Substitutions in a nanobody designed against a bacterial glyoxalase superfamily protein

The target was a bacterial glyoxalase/bleomycin resistance protein/dioxygenase superfamily protein.

Target sequence: MTTLFNHTIVAARDKQESASFFTEMFDLPPVEPGGPFLTVYLDAGVTLLFAEPGIEFPPQHYAFLVTEDDFDGIYARIRAVGLDHWADPHGKLPQQYNTNHGGRGVYFLDPSGHYLEAITQPYGADPQK

Starting nanobody (VHH) binder, numbered sequentially: QVQLVETGGGLVQPGGSLKLSCAASGSTSRLKLMGWYRQAPGKQRELVATMLGTFAKISEDSVKGRFTISRDNAKNTVYLQMNSLKPEDTAVYYCNARDTSGNSQEYWGQGTQVTVSS

All structures and binding effects were computed, and none was tested experimentally.

In the first trial, the binder carrying K32H and F55I was predicted to fall far short of the starting design. Binder Lys32 in CDR1 had rested against target Glu24, and Phe55 in CDR2 against a largely hydrophobic target patch formed by Glu17, Phe21, Val81, Leu83 and Pro111. The variant could not be placed reliably on the target. Isoleucine may have covered the patch less well than a flat ring, although either substitution could have been responsible. The starting design remained the parent sequence.

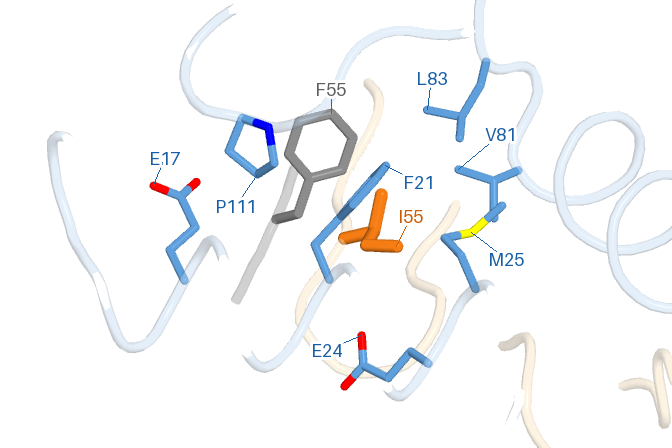
Binder F55I near target Phe21, Val81, Leu83 and Pro111, with the old side chain gray, the new one orange and target residues blue. Each close-up shows one of several predicted models, with close polar atoms joined by dashes; a bond that most other predictions lack is treated as absent in the text.

F55M and S101V, in the second trial, made predicted binding much weaker. Binder Ser101 in CDR3 had only grazed target Asp27, whereas Phe55 had engaged the hydrophobic patch broadly. No dependable complex emerged. Methionine is hydrophobic but flexible, so one possible reading was that the patch also required a rigid ring. The pair was discarded.

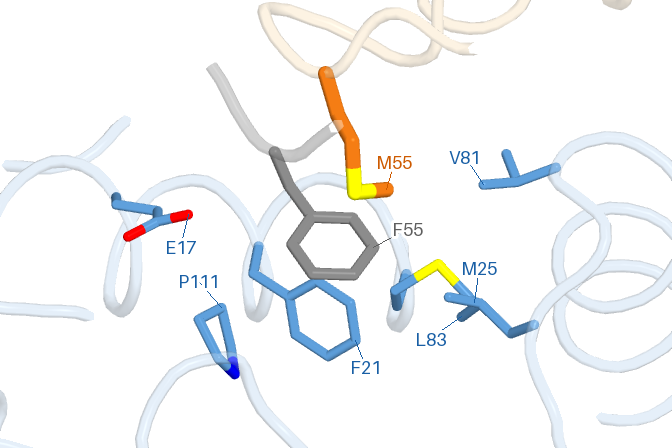
Binder F55M beside target Phe21, Met25, Leu83 and Pro111.

With L33W and S59G in the third trial, the modeled interaction was severely undermined. Binder Leu33 in CDR1 had lain against Ala80 and Val81 on a target helix, while Ser59 in CDR2 had lightly brushed target Val81 and Gly82. The variant's binding geometry was uncertain, but tryptophan may have been too bulky to sit against the helix, and glycine may have loosened CDR2. Neither was kept.

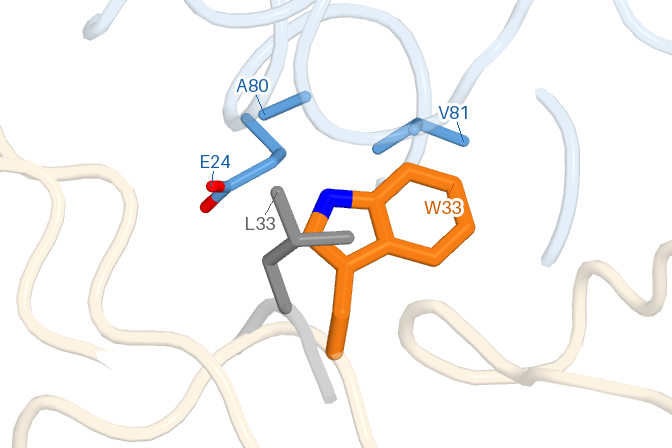
Binder L33W with target Glu24, Ala80 and Val81.

The fourth trial placed K57T and G102H on the binder, and predicted binding dropped sharply. Binder Lys57 in CDR2 had contacted target Gly82 and formed a salt bridge with Asp84, and Gly102 in CDR3 had made a backbone hydrogen bond to target Asp27. Without a credible model of the new complex, loss of the charge could not be separated from a disturbance of CDR3. The parent sequence was unchanged.

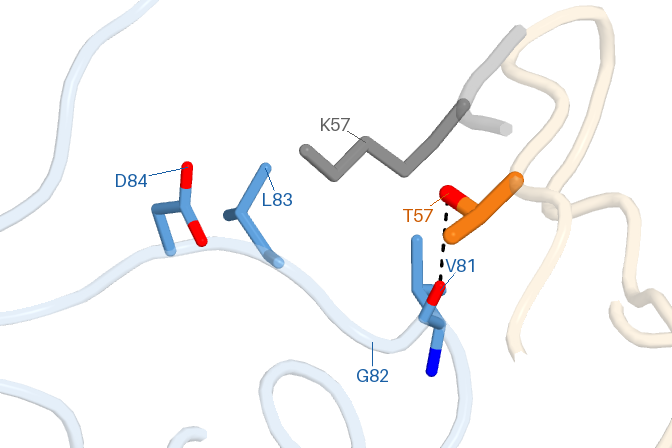
Binder K57T next to target Val81, Gly82, Leu83 and Asp84.

In the fifth trial, the binder carrying K57N and S59T was predicted to outperform the parent sequence. Binder Asn57 gave up the salt bridge to target Asp84 and instead hydrogen-bonded to the backbone of Val81 and Gly82. Binder Thr59 settled against target Gly82, which serine had scarcely reached. A short amide plausibly suited the backbone exposed where the target helix turns into a loop, although neither substitution was tested alone. This variant became the parent sequence.

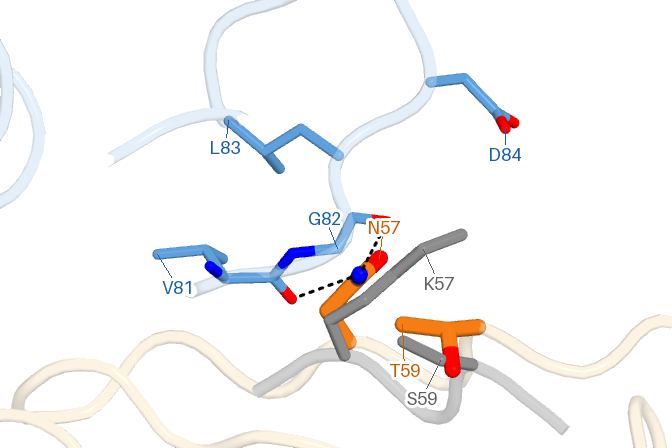
Binder K57N and S59T alongside target Val81, Gly82 and Asp84.

L52E and F55V, in the sixth trial, made computed binding far weaker. Binder Leu52 in CDR2 had contacted target Glu24, Met25 and Val81, and Phe55 had covered the neighboring patch. No reliable arrangement was found for the variant. Glutamate would probably have placed a negative charge among nonpolar groups and close to target Glu24, while valine offered much less surface than the ring. Both were dropped.

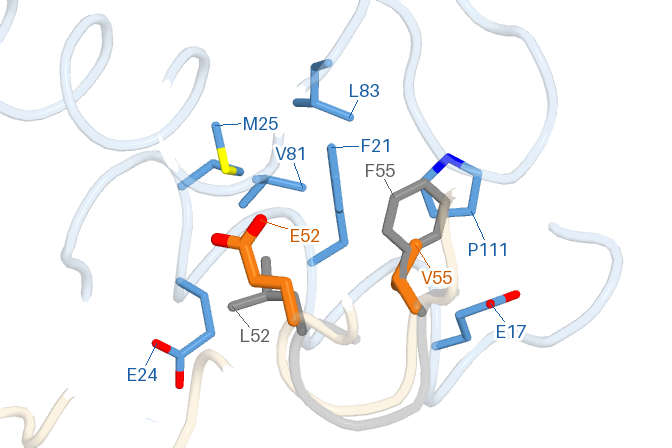
Binder L52E and F55V, laid onto the earlier design's pose, near target Phe21, Glu24, Met25 and Val81.

Owing to L33I and F55Y in the seventh trial, the predicted interaction was reinforced. Binder Tyr55 kept the ring's contacts with target Glu17, Phe21, Leu83 and Pro111, while Ile33 retained target Val81 and exchanged Ala80 for Arg77. Elsewhere, binder Lys32 gained a hydrogen bond to the backbone of target Glu24 and contact with Arg77, and binder Asn57 packed against target Val81. Binder Thr100 lost its hydrogen bond to target Glu24 and its contact with Arg77. The benefit may have come from reseating CDR1 while preserving the aromatic ring, but it could not be assigned to one substitution. Both entered the parent sequence.

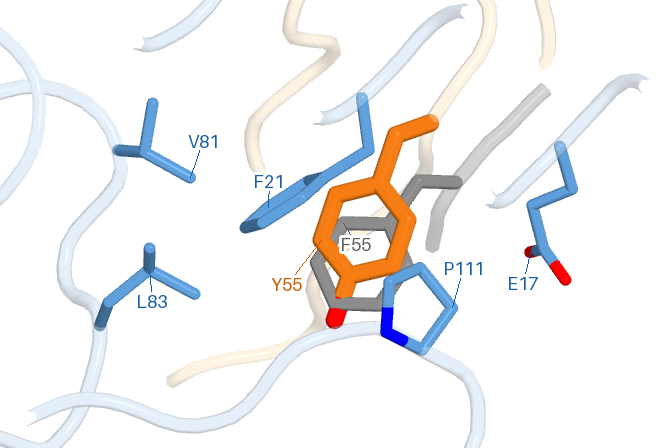
Binder F55Y among target Glu17, Phe21, Leu83 and Pro111.

The eighth trial introduced T28L and R98Q, and predicted binding stayed essentially flat. Binder position 28 in CDR1 had no persistent target contact with either side chain. In CDR3, Gln98 only skimmed target Ala80, against which arginine had rested, and binder Thr100 regained contact with target Arg77. These small changes may have been unimportant or may have offset each other. The parent sequence was retained.

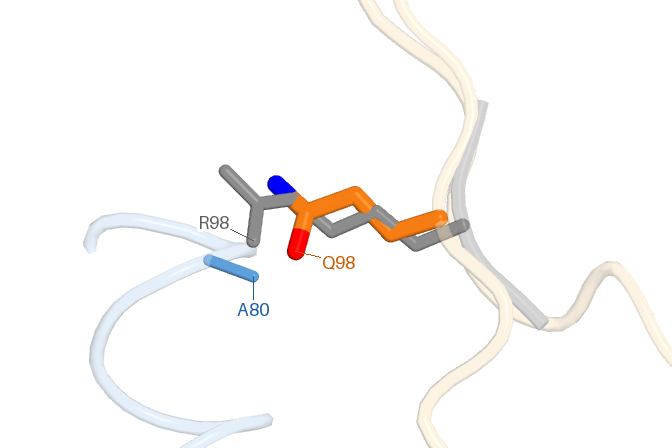
Binder R98Q beside target Ala80.

In the ninth trial, the binder carrying A56I and I58N was predicted to underperform the parent sequence, and it was set aside. Neither CDR2 position consistently touched the target before or after. However, binder Lys32 lost its hydrogen bond to the backbone of target Glu24 and its contact with Arg77, while binder Ile33 picked up target Ala80. The effect was presumably indirect, perhaps through altered support for the binding loops.

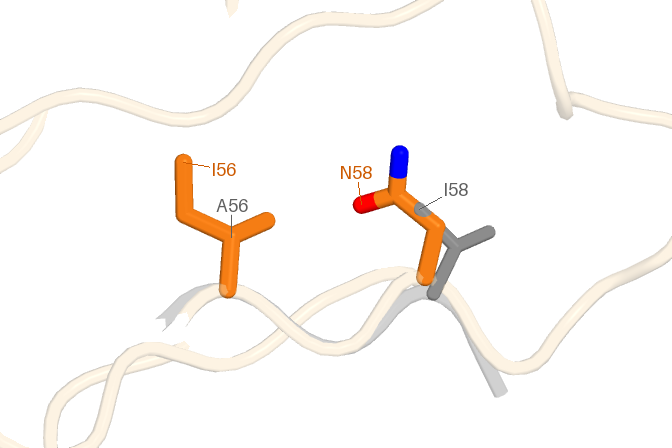
Binder A56I and I58N, with no target residue close enough to be drawn.

R98Q and D99R, in the tenth trial, made little difference to modeled binding and were not adopted. Binder Gln98 again had marginal contact with target Ala80, and position 99 made no steady contact with either charge, which may explain why the reversal was tolerated. Binder Lys32 lost its hydrogen bond to the target backbone, while Ile33 and Thr100 gained contacts with target Ala80 and Arg77, respectively.

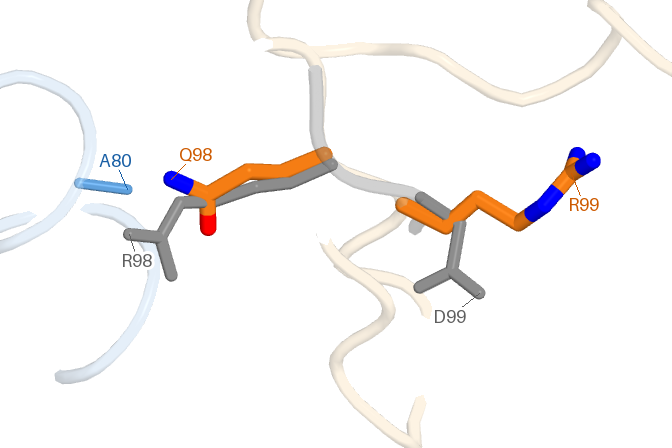
Binder R98Q and D99R shown with target Ala80.

With T59S and R98Q in the eleventh trial, the predicted interaction was largely undisturbed. Binder Ser59 replaced threonine's packing against target Gly82 with a hydrogen bond to the backbone of Val81, suggesting that either small hydroxyl residue could serve. Binder Gln98 scarcely reached target Ala80, Thr100 again met target Arg77, and Lys32 lost its packing against target Glu24. The parent sequence stood.

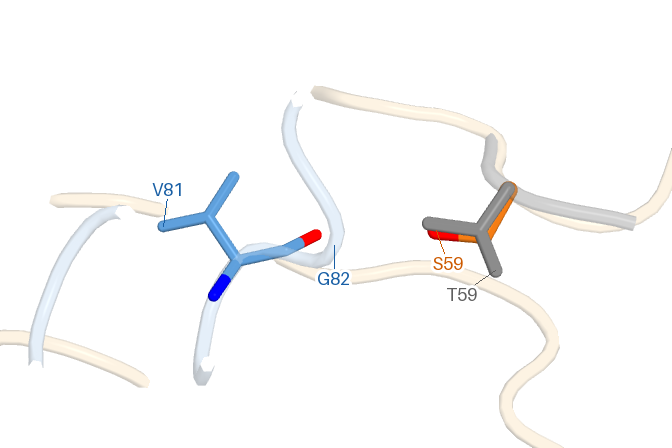
Binder T59S near target Val81 and Gly82.

The twelfth trial placed K32N and I33W on the binder, and computed binding fell steeply. In the parent sequence, Lys32 formed salt bridges with target Glu24 and Asp27, and Ile33 lay against target Arg77 and Val81. The variant yielded no trustworthy complex and was rejected. A short, neutral asparagine could not supply those salt bridges, and tryptophan may have crowded the helix, as suspected in the third trial.

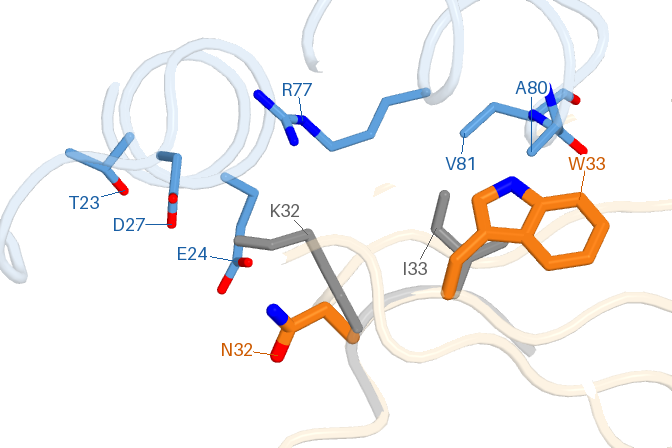
Binder K32N and I33W, laid onto the earlier design's pose, near target Glu24, Asp27, Arg77 and Val81.

In the thirteenth trial, the binder carrying R30S and N57R was predicted to bind less well than the parent sequence and was not kept. Binder position 30 in CDR1 made no lasting target contact in either form. Arg57 lay along target Val81, Gly82 and Leu83, kept the hydrogen bond to the Gly82 backbone and formed a salt bridge with Asp84, but lost the bond to the Val81 backbone. Binder Ile33 also gained target Ala80. The added contacts did not explain the decline, which may have reflected the lost hydrogen bond or the cost of ordering a long side chain.

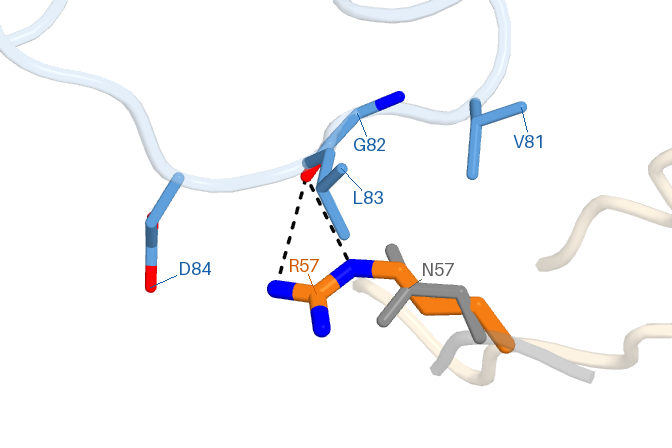
Binder N57R with target Val81, Gly82, Leu83 and Asp84.

I33Y and G102P, in the fourteenth trial, made predicted binding much weaker. Binder Tyr33 left target Arg77 and Val81 to contact Ala80 and hydrogen-bond to its backbone. Binder Pro102 met target Asp72, where glycine had brushed Gly73 and Ala76. Binder Leu52 and Thr100 gained contact with target Arg77, but Lys32 lost its packing against target Glu24 and Arg77 and its hydrogen bond to the Glu24 backbone. The larger ring may have displaced CDR1, or proline may have distorted CDR3. The pair was discarded.

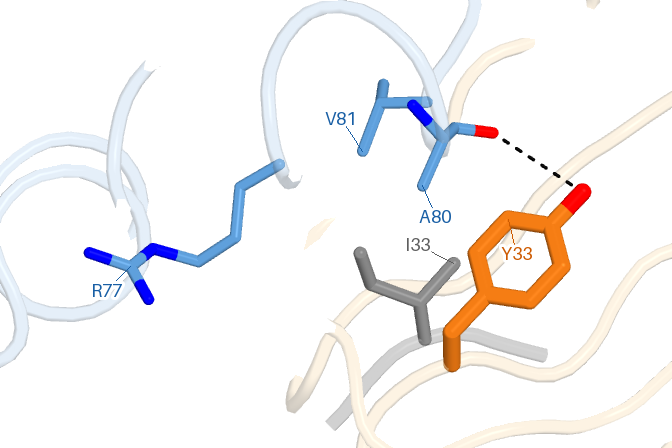
Binder I33Y beside target Arg77, Ala80 and Val81.

With K32Y and Y55V in the fifteenth trial, the modeled interaction was severely undermined, and the parent sequence was kept. The substitutions removed both the binder's charge facing target Glu24 and Asp27 and its ring against target Glu17, Phe21, Leu83 and Pro111. The variant's placement was unresolved, and either loss might have been sufficient.

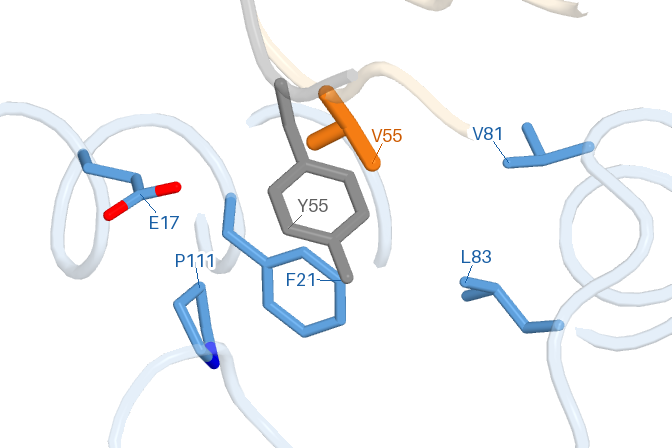
Binder Y55V near target Glu17, Phe21, Leu83 and Pro111.

The best design came from the seventh trial and carried L33I, F55Y, K57N and S59T. It was predicted to bind far better than the starting design, with moderate confidence in the modeled interface.

Final sequence: QVQLVETGGGLVQPGGSLKLSCAASGSTSRLKIMGWYRQAPGKQRELVATMLGTYANITEDSVKGRFTISRDNAKNTVYLQMNSLKPEDTAVYYCNARDTSGNSQEYWGQGTQVTVSS

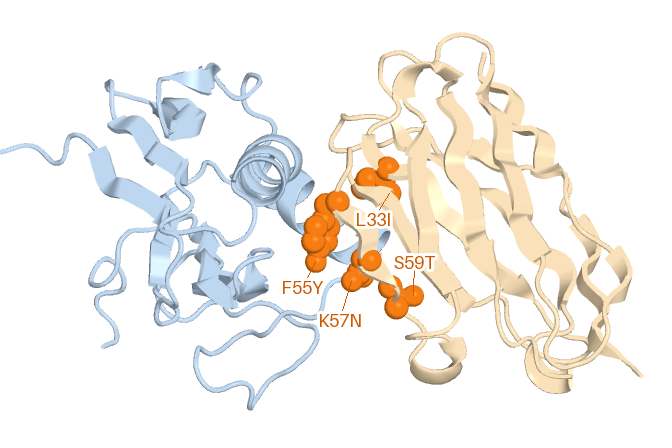
The final complex, with the target pale blue, the binder pale orange and side chains differing from the start as orange spheres.

Because substitutions came in pairs, preferences at single positions remained inferences. The predictions favored an aromatic ring at binder position 55 against target Phe21, Leu83 and Pro111, with a nonpolar Leu52 nearby. In CDR1, they favored Lys32 facing target Glu24 and Asp27, and a medium-sized aliphatic residue at position 33 against target Val81. Short polar binder residues, namely Asn57, threonine or serine at 59 and the unvaried Thr50, suited the target backbone around Val81 and Gly82. Binder positions 28, 98 and 99 tolerated the changes tried without predicted gain. The predictions argued against nonaromatic residues at binder position 55, bulky rings at 33, an acid at 52, long basic side chains at 57, and replacement of Lys32 or Gly102. They also favored leaving binder Ala56 and Ile58 intact, even though neither steadily touched the target.